User: How can an antibody grip a surface where acidic and polar side chains sit beside exposed leucines and prolines? The target is a bacterial C-type lysozyme inhibitor domain-containing protein.

Target: MRTLTLLAASLLLAACSAPEQPMTGTMPGSDRDSHGCIGSAGYQWSPLVNQCVRLFEQGVRLNPTDTSQTSSAFVLFNADQTQAELHLPSGELLALTRQGAEGNWSWQGGDYILFPWKGYVLKSGDKVLYQGE

Starting Fv: VH: EVQLQESGPSLVKPSQTLSLTCSVTGDSVTSGSWSWIRKFPGNKLEYMGYISSSGSTYYHPSLKSRISITRDTSKNQYYLQLNSVTTEDTATYYCASNSTGVWGAGTTVTVSS VL: DIVLTQSPATLSVTPGDSVSLSCRASQSINGFLHWYQQKSHESPRLLIKYADDLESGIPSRFSGSGSGTDFTLSINSVETEDFGMYFCQQVYTDPRTFGGGTKLEIK

Computed backbone of the complex, before any changes:
Amino acid sequence: MRTLTLLAASLLLAACSAPEQPMTGTMPGSDRDSHGCIGSAGYQWSPLVNQCVRLFEQGVRLNPTDTSQTSSAFVLFNADQTQAELHLPSGELLALTRQGAEGNWSWQGGDYILFPWKGYVLKSGDKVLYQGE
Amino acid sequence: EVQLQESGPSLVKPSQTLSLTCSVTGDSVTSGSWSWIRKFPGNKLEYMGYISSSGSTYYHPSLKSRISITRDTSKNQYYLQLNSVTTEDTATYYCASNSTGVWGAGTTVTVSS
Amino acid sequence: DIVLTQSPATLSVTPGDSVSLSCRASQSINGFLHWYQQKSHESPRLLIKYADDLESGIPSRFSGSGSGTDFTLSINSVETEDFGMYFCQQVYTDPRTFGGGTKLEIK
């Protein structure tokens, strides 16, 4: 419907950047965190992008190279890919900053380096810890 | 529940090496990263560095020439070694888990002749 | 190095007062800031992680807010066990750095 549809679309788009209204204790999805992110729906807060995100949809999954490990890491990029947020299985979050030049980017923070190679590779020091597909 | 406990000497002479041990219970030192932090007289905190789950290390640039952080996974311990200490290294030393934010009780080290 | 400036240096209050402690970063750290409490003769205790995420087991009278460069720790209705030192820490980039602290003391 004409101009009312545009207003409704704007409200829907604005709602996608923030959690919906808080709900307390009634149904599945009532496990909202302090930002209103619904953990049962796969959402968690990203301090890099200031949004509730679903890592398995919006992030890049990184599988451990050590076959004795079962937990994946995830990387979430900001909109212009100048920064990335590394989610380690330990629960630690790290900010990675892009370095290099077009066609040869890497993202670095602490002793971690993320770079593209048949997907993405995450190194700590000289060891490859995780790789994506 | 993660617990950390520092141990080592309380007095070290200038130019000697400060060696501390952090004993970890309730989690593995190969899980997540583990740091050393010190608090100077006057309540100023300095993040000294950490050892990652892979065994790779990060050191504060001002300490990089004299600091070493290592671990022994069979004992579930990690270690601080600070070479060539001076009286300015007098501080309370803490080990801490980066992933949980849990700190040890701290150990006060005085560097004095 | 990212400098964190905490203010005030000392805050004298009566139990039951509500207070706010400030931490200002010299550049944007997005939401990568932690708050710690340290009481006399105790180790630091994590209160708030990533600016506003209350650590499990911390009383709900503690809350954090802010993003970018300006951060606030709020304590609603200060209790006698809350007196001590409060530190902010940025975990955005290495070297990780701490603020100089705010002493919360009884008036």

Reply: It has to cover the greasy patches while giving buried polar groups partners to replace the water they lose. Every structure and effect here is a computed prediction, unconfirmed by experiment. HC and LC mark the antibody's heavy and light chains, each numbered sequentially, and residues without a chain label are the target's.

User: What does HC S52N + LC N30R do?

Reply: Predicted binding is essentially unchanged, so the starting design remains the parent. LC N30 in CDR-L1 only grazes the target, whereas arginine packs against L48 and hydrogen-bonds to its backbone. In CDR-H2, asparagine trades HC S52's hydrogen bond with D111 for one with Y112, and HC S54 loses its bond to S124. Gains and losses may cancel.

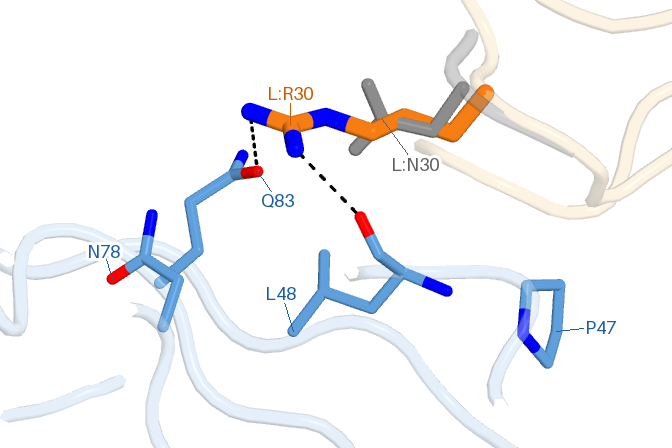
LC N30R near P47, L48 and Q83, with the old side chain gray, the new one orange and target residues blue. These views use one predicted model apiece and draw its polar contacts as dashes; the text follows the consensus of the predictions, so the two can differ.

User: And HC Y50D + HC S54D?

Reply: Computed binding goes down sharply, and no reliable pose emerges. In the parent, HC Y50 hydrogen-bonds to the D111 backbone, while HC S54 bonds to S124 and K127 and rests against L129. New carboxylates so near D111 may be repelled.

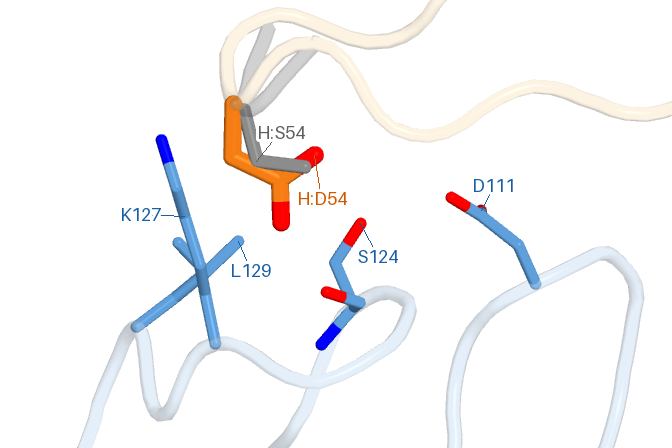
HC S54D laid onto the parent's pose, near D111, S124, K127 and L129.

User: How about HC G32S + LC R96K?

Reply: This variant is less likely to bind, by the model. HC 32 in CDR-H1 only brushes S90 either way. LC R96 in CDR-L3 forms a salt bridge with E92, which lysine fails to keep, suggesting that arginine's reach and shape matter beyond its charge.

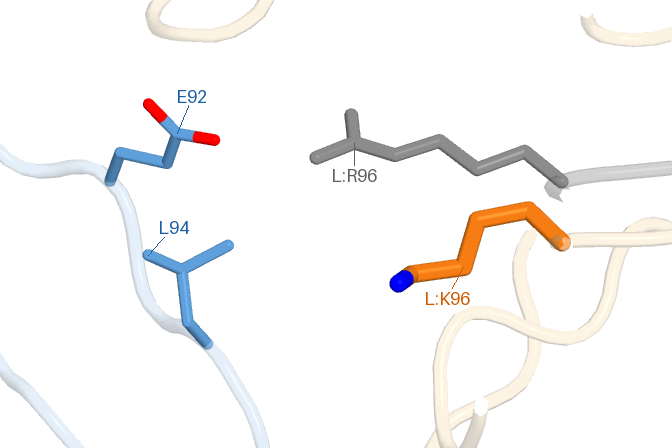
LC R96K beside E92 and L94.

User: What if the pair is HC G32S + HC S53M?

Reply: Predicted binding is improved, and this becomes the parent. HC S53 hardly reaches L129, but the longer, nonpolar methionine packs against it, and HC S54 settles against S124. HC S32 makes no lasting contact, while HC S33 loses its hydrogen bond to E92 and HC S56 its bond to the S124 backbone. Covering the leucine is a plausible gain, though neither substitution is tested alone.

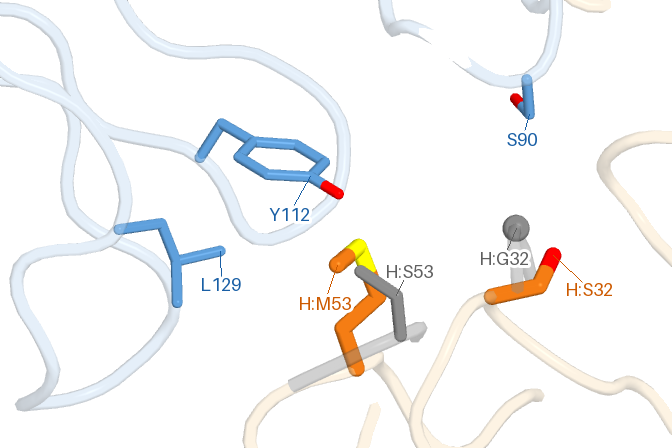
HC S53M and HC G32S with S90, Y112 and L129.

User: What happens with LC G31R + LC D53S?

Reply: Computed binding goes up, making this the new parent. LC G31 bonds backbone to backbone with P47; arginine still hydrogen-bonds there and also packs against P47 and N50. In CDR-L2, serine replaces an aspartate that had no steady partner, and the neighboring LC L54 backbone gains a bond to S34. HC S99 gains packing on S90 and E92, although LC N30 and LC F32 lose some around L48. Added surface and the removal of an unpaired charge may both help.

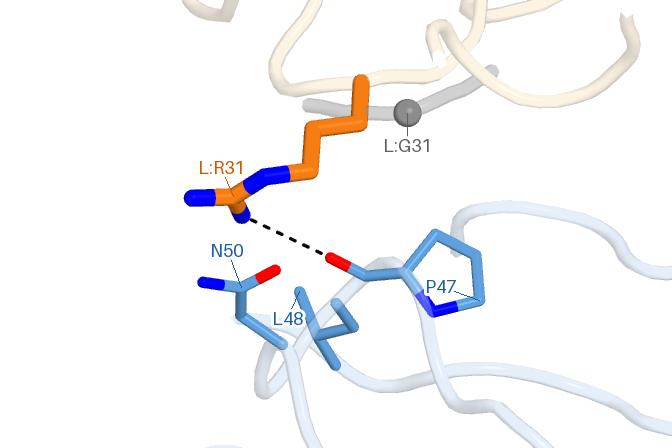
LC G31R beside P47, L48 and N50.

User: And HC S52D + LC Y50M?

Reply: Predicted binding is greatly reduced. Aspartate keeps HC S52's hydrogen bond to S124 but loses the one to D111, a like charge. Methionine packs against P47 and L93 as LC Y50 does, but has no hydroxyl for the L93 backbone. Either loss could matter.

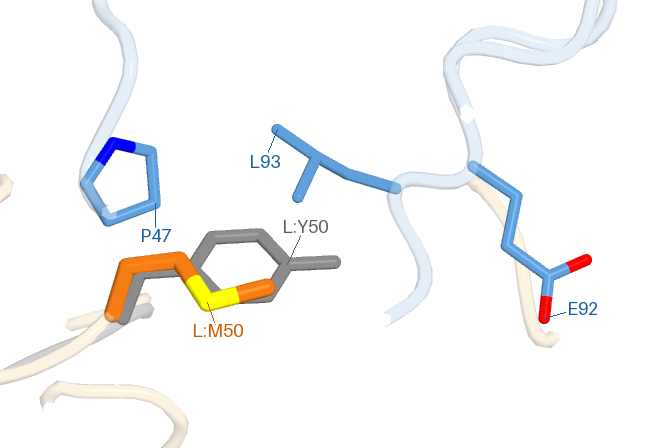
LC Y50M with P47, E92 and L93.

User: How does HC S32L + LC R96Y fare?

Reply: Computed binding goes down. Leucine only skims S90 and E92, while tyrosine gives up the E92 salt bridge and merely brushes L94. New hydrogen bonds from HC S33 to E92 and HC Y50 to D111 apparently cannot offset that and the packing lost at S90, L94 and A95.

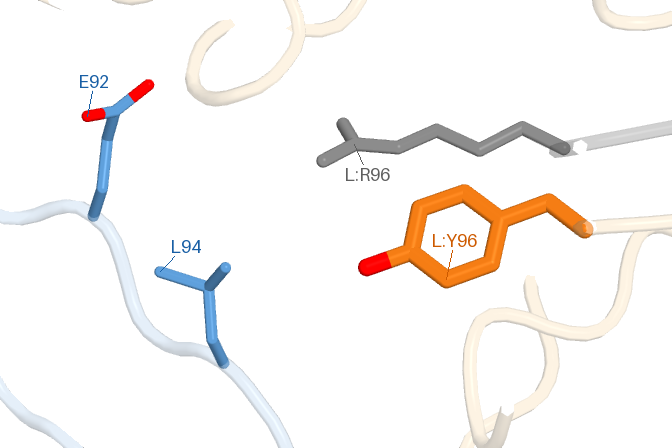
LC R96Y beside E92 and L94.

User: What about HC S32L + HC Y50N?

Reply: By the model, it is far less likely to bind. Leucine now packs against S90, but the short asparagine loses HC Y50's bond to the D111 backbone, and HC S52 lets go of S124. Tyrosine's length may help anchor CDR-H2.

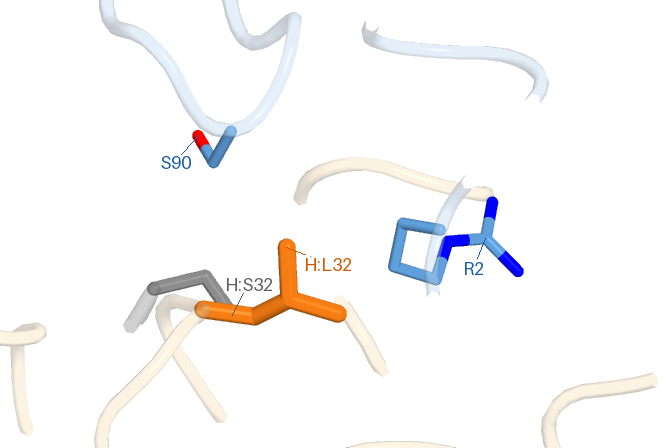
HC S32L near R2 and S90.

User: And LC F32V + LC Y92I?

Reply: Predicted binding is reduced by a wide margin, and the antibody docks differently. In the parent, both rings pack against A95, with LC F32 also on L94 and LC Y92 hydrogen-bonding to Q83. Their replacements end up around Q99 and A101, suggesting that smaller, branched side chains cannot hold the original patch.

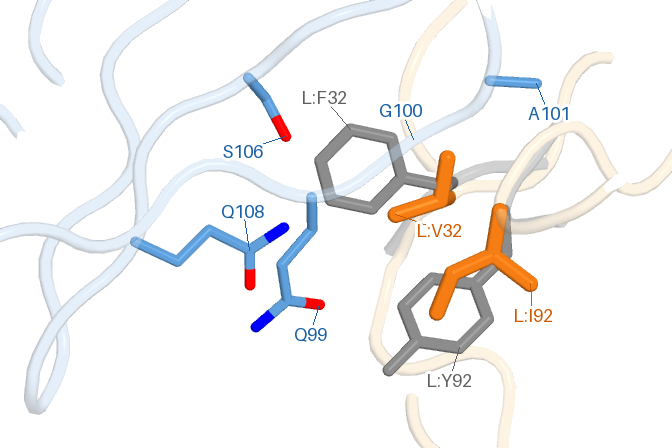
LC F32V and LC Y92I near Q99, A101 and Q108, with the parent laid onto the variant's pose.

User: What does HC S33G + LC L54Y do?

Reply: Computed binding goes down steeply. Tyrosine keeps the backbone bond to S34 and adds packing there, while HC 33 only grazes E92 before and after. HC S99 slips off E92 and LC F32 off L94, but the contacts hardly explain so large a drop.

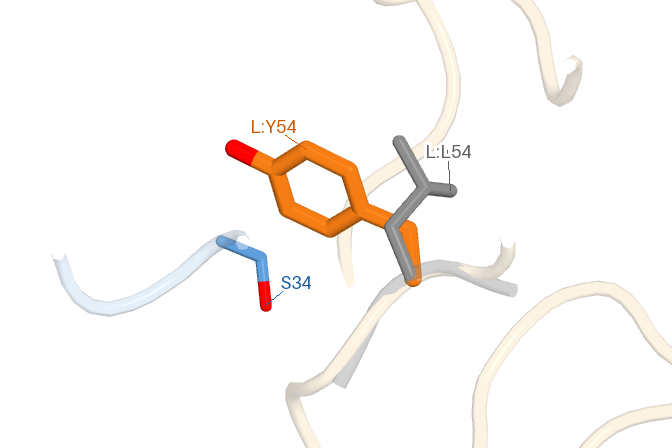
LC L54Y beside S34.

User: How about LC S53N + LC L54W?

Reply: Predicted binding is reduced. Asparagine turns a light touch into a hydrogen bond with S34 and packing against H35. Tryptophan packs on S34, but the LC 54 backbone bond is lost. Both variants with a ring here fall behind, so bulk may suit this position poorly.

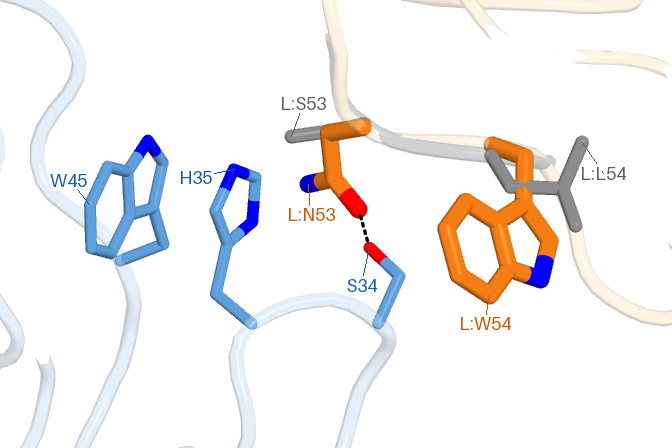
LC S53N and LC L54W with S34, H35 and W45.

User: And HC S54E + LC Y50K?

Reply: The variant is much less likely to bind, by the model, and has no dependable pose. Glutamate may crowd HC S54's niche among S124, K127 and L129, and lysine puts a charge where LC Y50 covers the nonpolar P47 and L93.

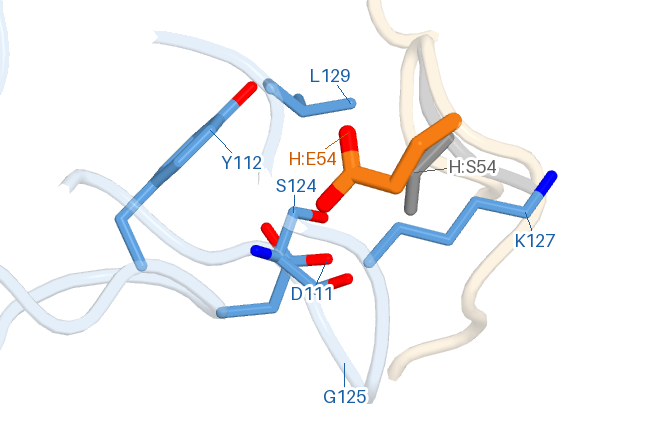
HC S54E laid onto the parent's pose, near D111, S124, K127 and L129.

User: What comes of LC S53R + LC R96P?

Reply: Computed binding goes far down, with no trustworthy pose. Proline cannot form the E92 salt bridge and may distort CDR-L3, while arginine may be too large for LC S53's place beside H35 and W45.

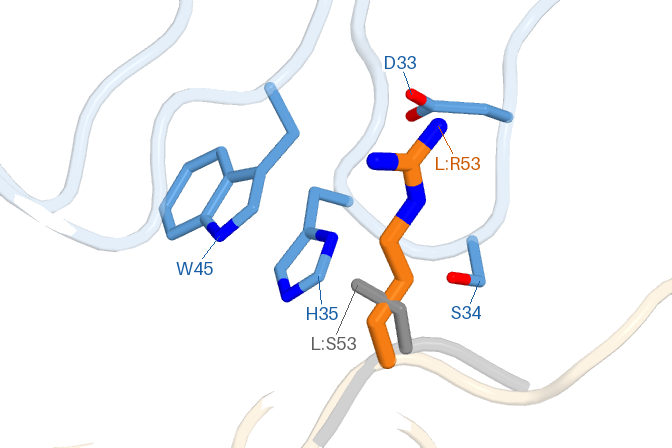
LC S53R laid onto the parent's pose, near S34, H35 and W45.

User: And HC Y58F + LC F32Y?

Reply: Predicted binding is improved, so this becomes the parent. LC F32 packs against L94 and A95; tyrosine keeps the A95 packing and adds a hydrogen bond to E85. HC 58 in CDR-H2 has no steady contact either way, and HC S99 loses its packing on E92. Pairing a hydroxyl with E85 is the likelier gain, though it is not isolated.

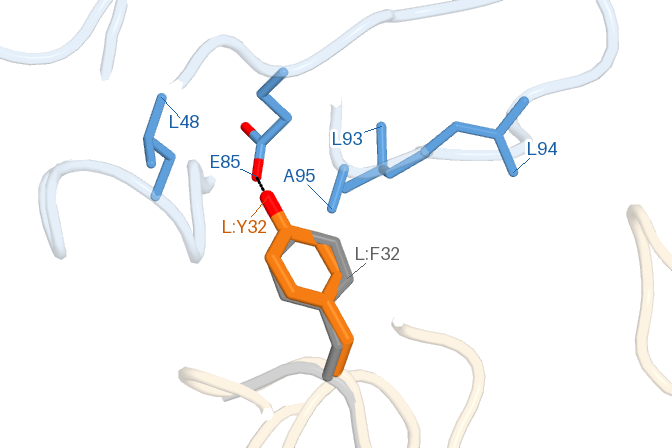
LC F32Y with E85, L94 and A95.

User: What about HC S99R + LC Y32R?

Reply: Predicted binding is strongly reduced, and the pose is uncertain. Arginine could in principle pair with E85, but it removes the ring lying against A95. In CDR-H3, arginine may not fit where the small HC S99 meets S90.

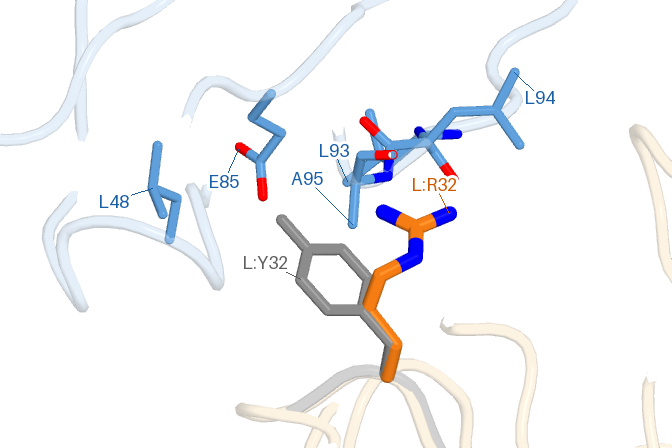
LC Y32R laid onto the parent's pose, near E85, L94 and A95.

User: Which design comes out best, and what does this target want?

Reply: The best carries HC G32S + HC S53M + HC Y58F + LC G31R + LC F32Y + LC D53S. It has a confidently predicted interface and is far more likely to bind than the start, by the model.

Final Fv: VH: EVQLQESGPSLVKPSQTLSLTCSVTGDSVTSSSWSWIRKFPGNKLEYMGYISMSGSTFYHPSLKSRISITRDTSKNQYYLQLNSVTTEDTATYYCASNSTGVWGAGTTVTVSS VL: DIVLTQSPATLSVTPGDSVSLSCRASQSINRYLHWYQQKSHESPRLLIKYADSLESGIPSRFSGSGSGTDFTLSINSVETEDFGMYFCQQVYTDPRTFGGGTKLEIK

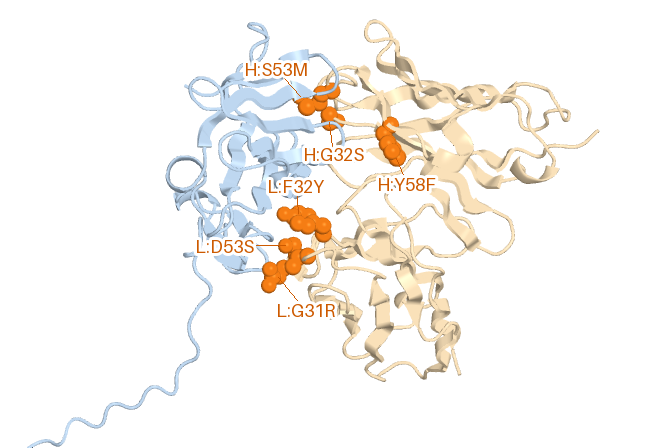
The final complex, with the target pale blue, the antibody pale orange and side chains that differ from the start as orange spheres.

The predictions favor tyrosines where packing and hydrogen bonding meet: LC Y32 at A95 and E85, LC Y50 at P47 and L93, and HC Y50 at D111. They also favor the LC Y92 ring against A95, arginine at LC 96 for E92, and arginine at LC 31 along P47 and N50.

Small, neutral hydroxyls suit HC 52, HC 54 and HC 56 around D111 and S124, and HC 99 against S90. At the S34 and H35 loop, the model favors LC D52 and LC S53 bonding to H35, with LC L54 offering its backbone to S34. HC M53 is carried forward, though its L129 packing is not among the final contacts.

The predictions disfavor acids at HC 50, 52 and 54, replacing the contacting rings with nonaromatic residues, rings at LC 54, and losing the E92 salt bridge. Because substitutions come in pairs, each single-position preference remains an inference.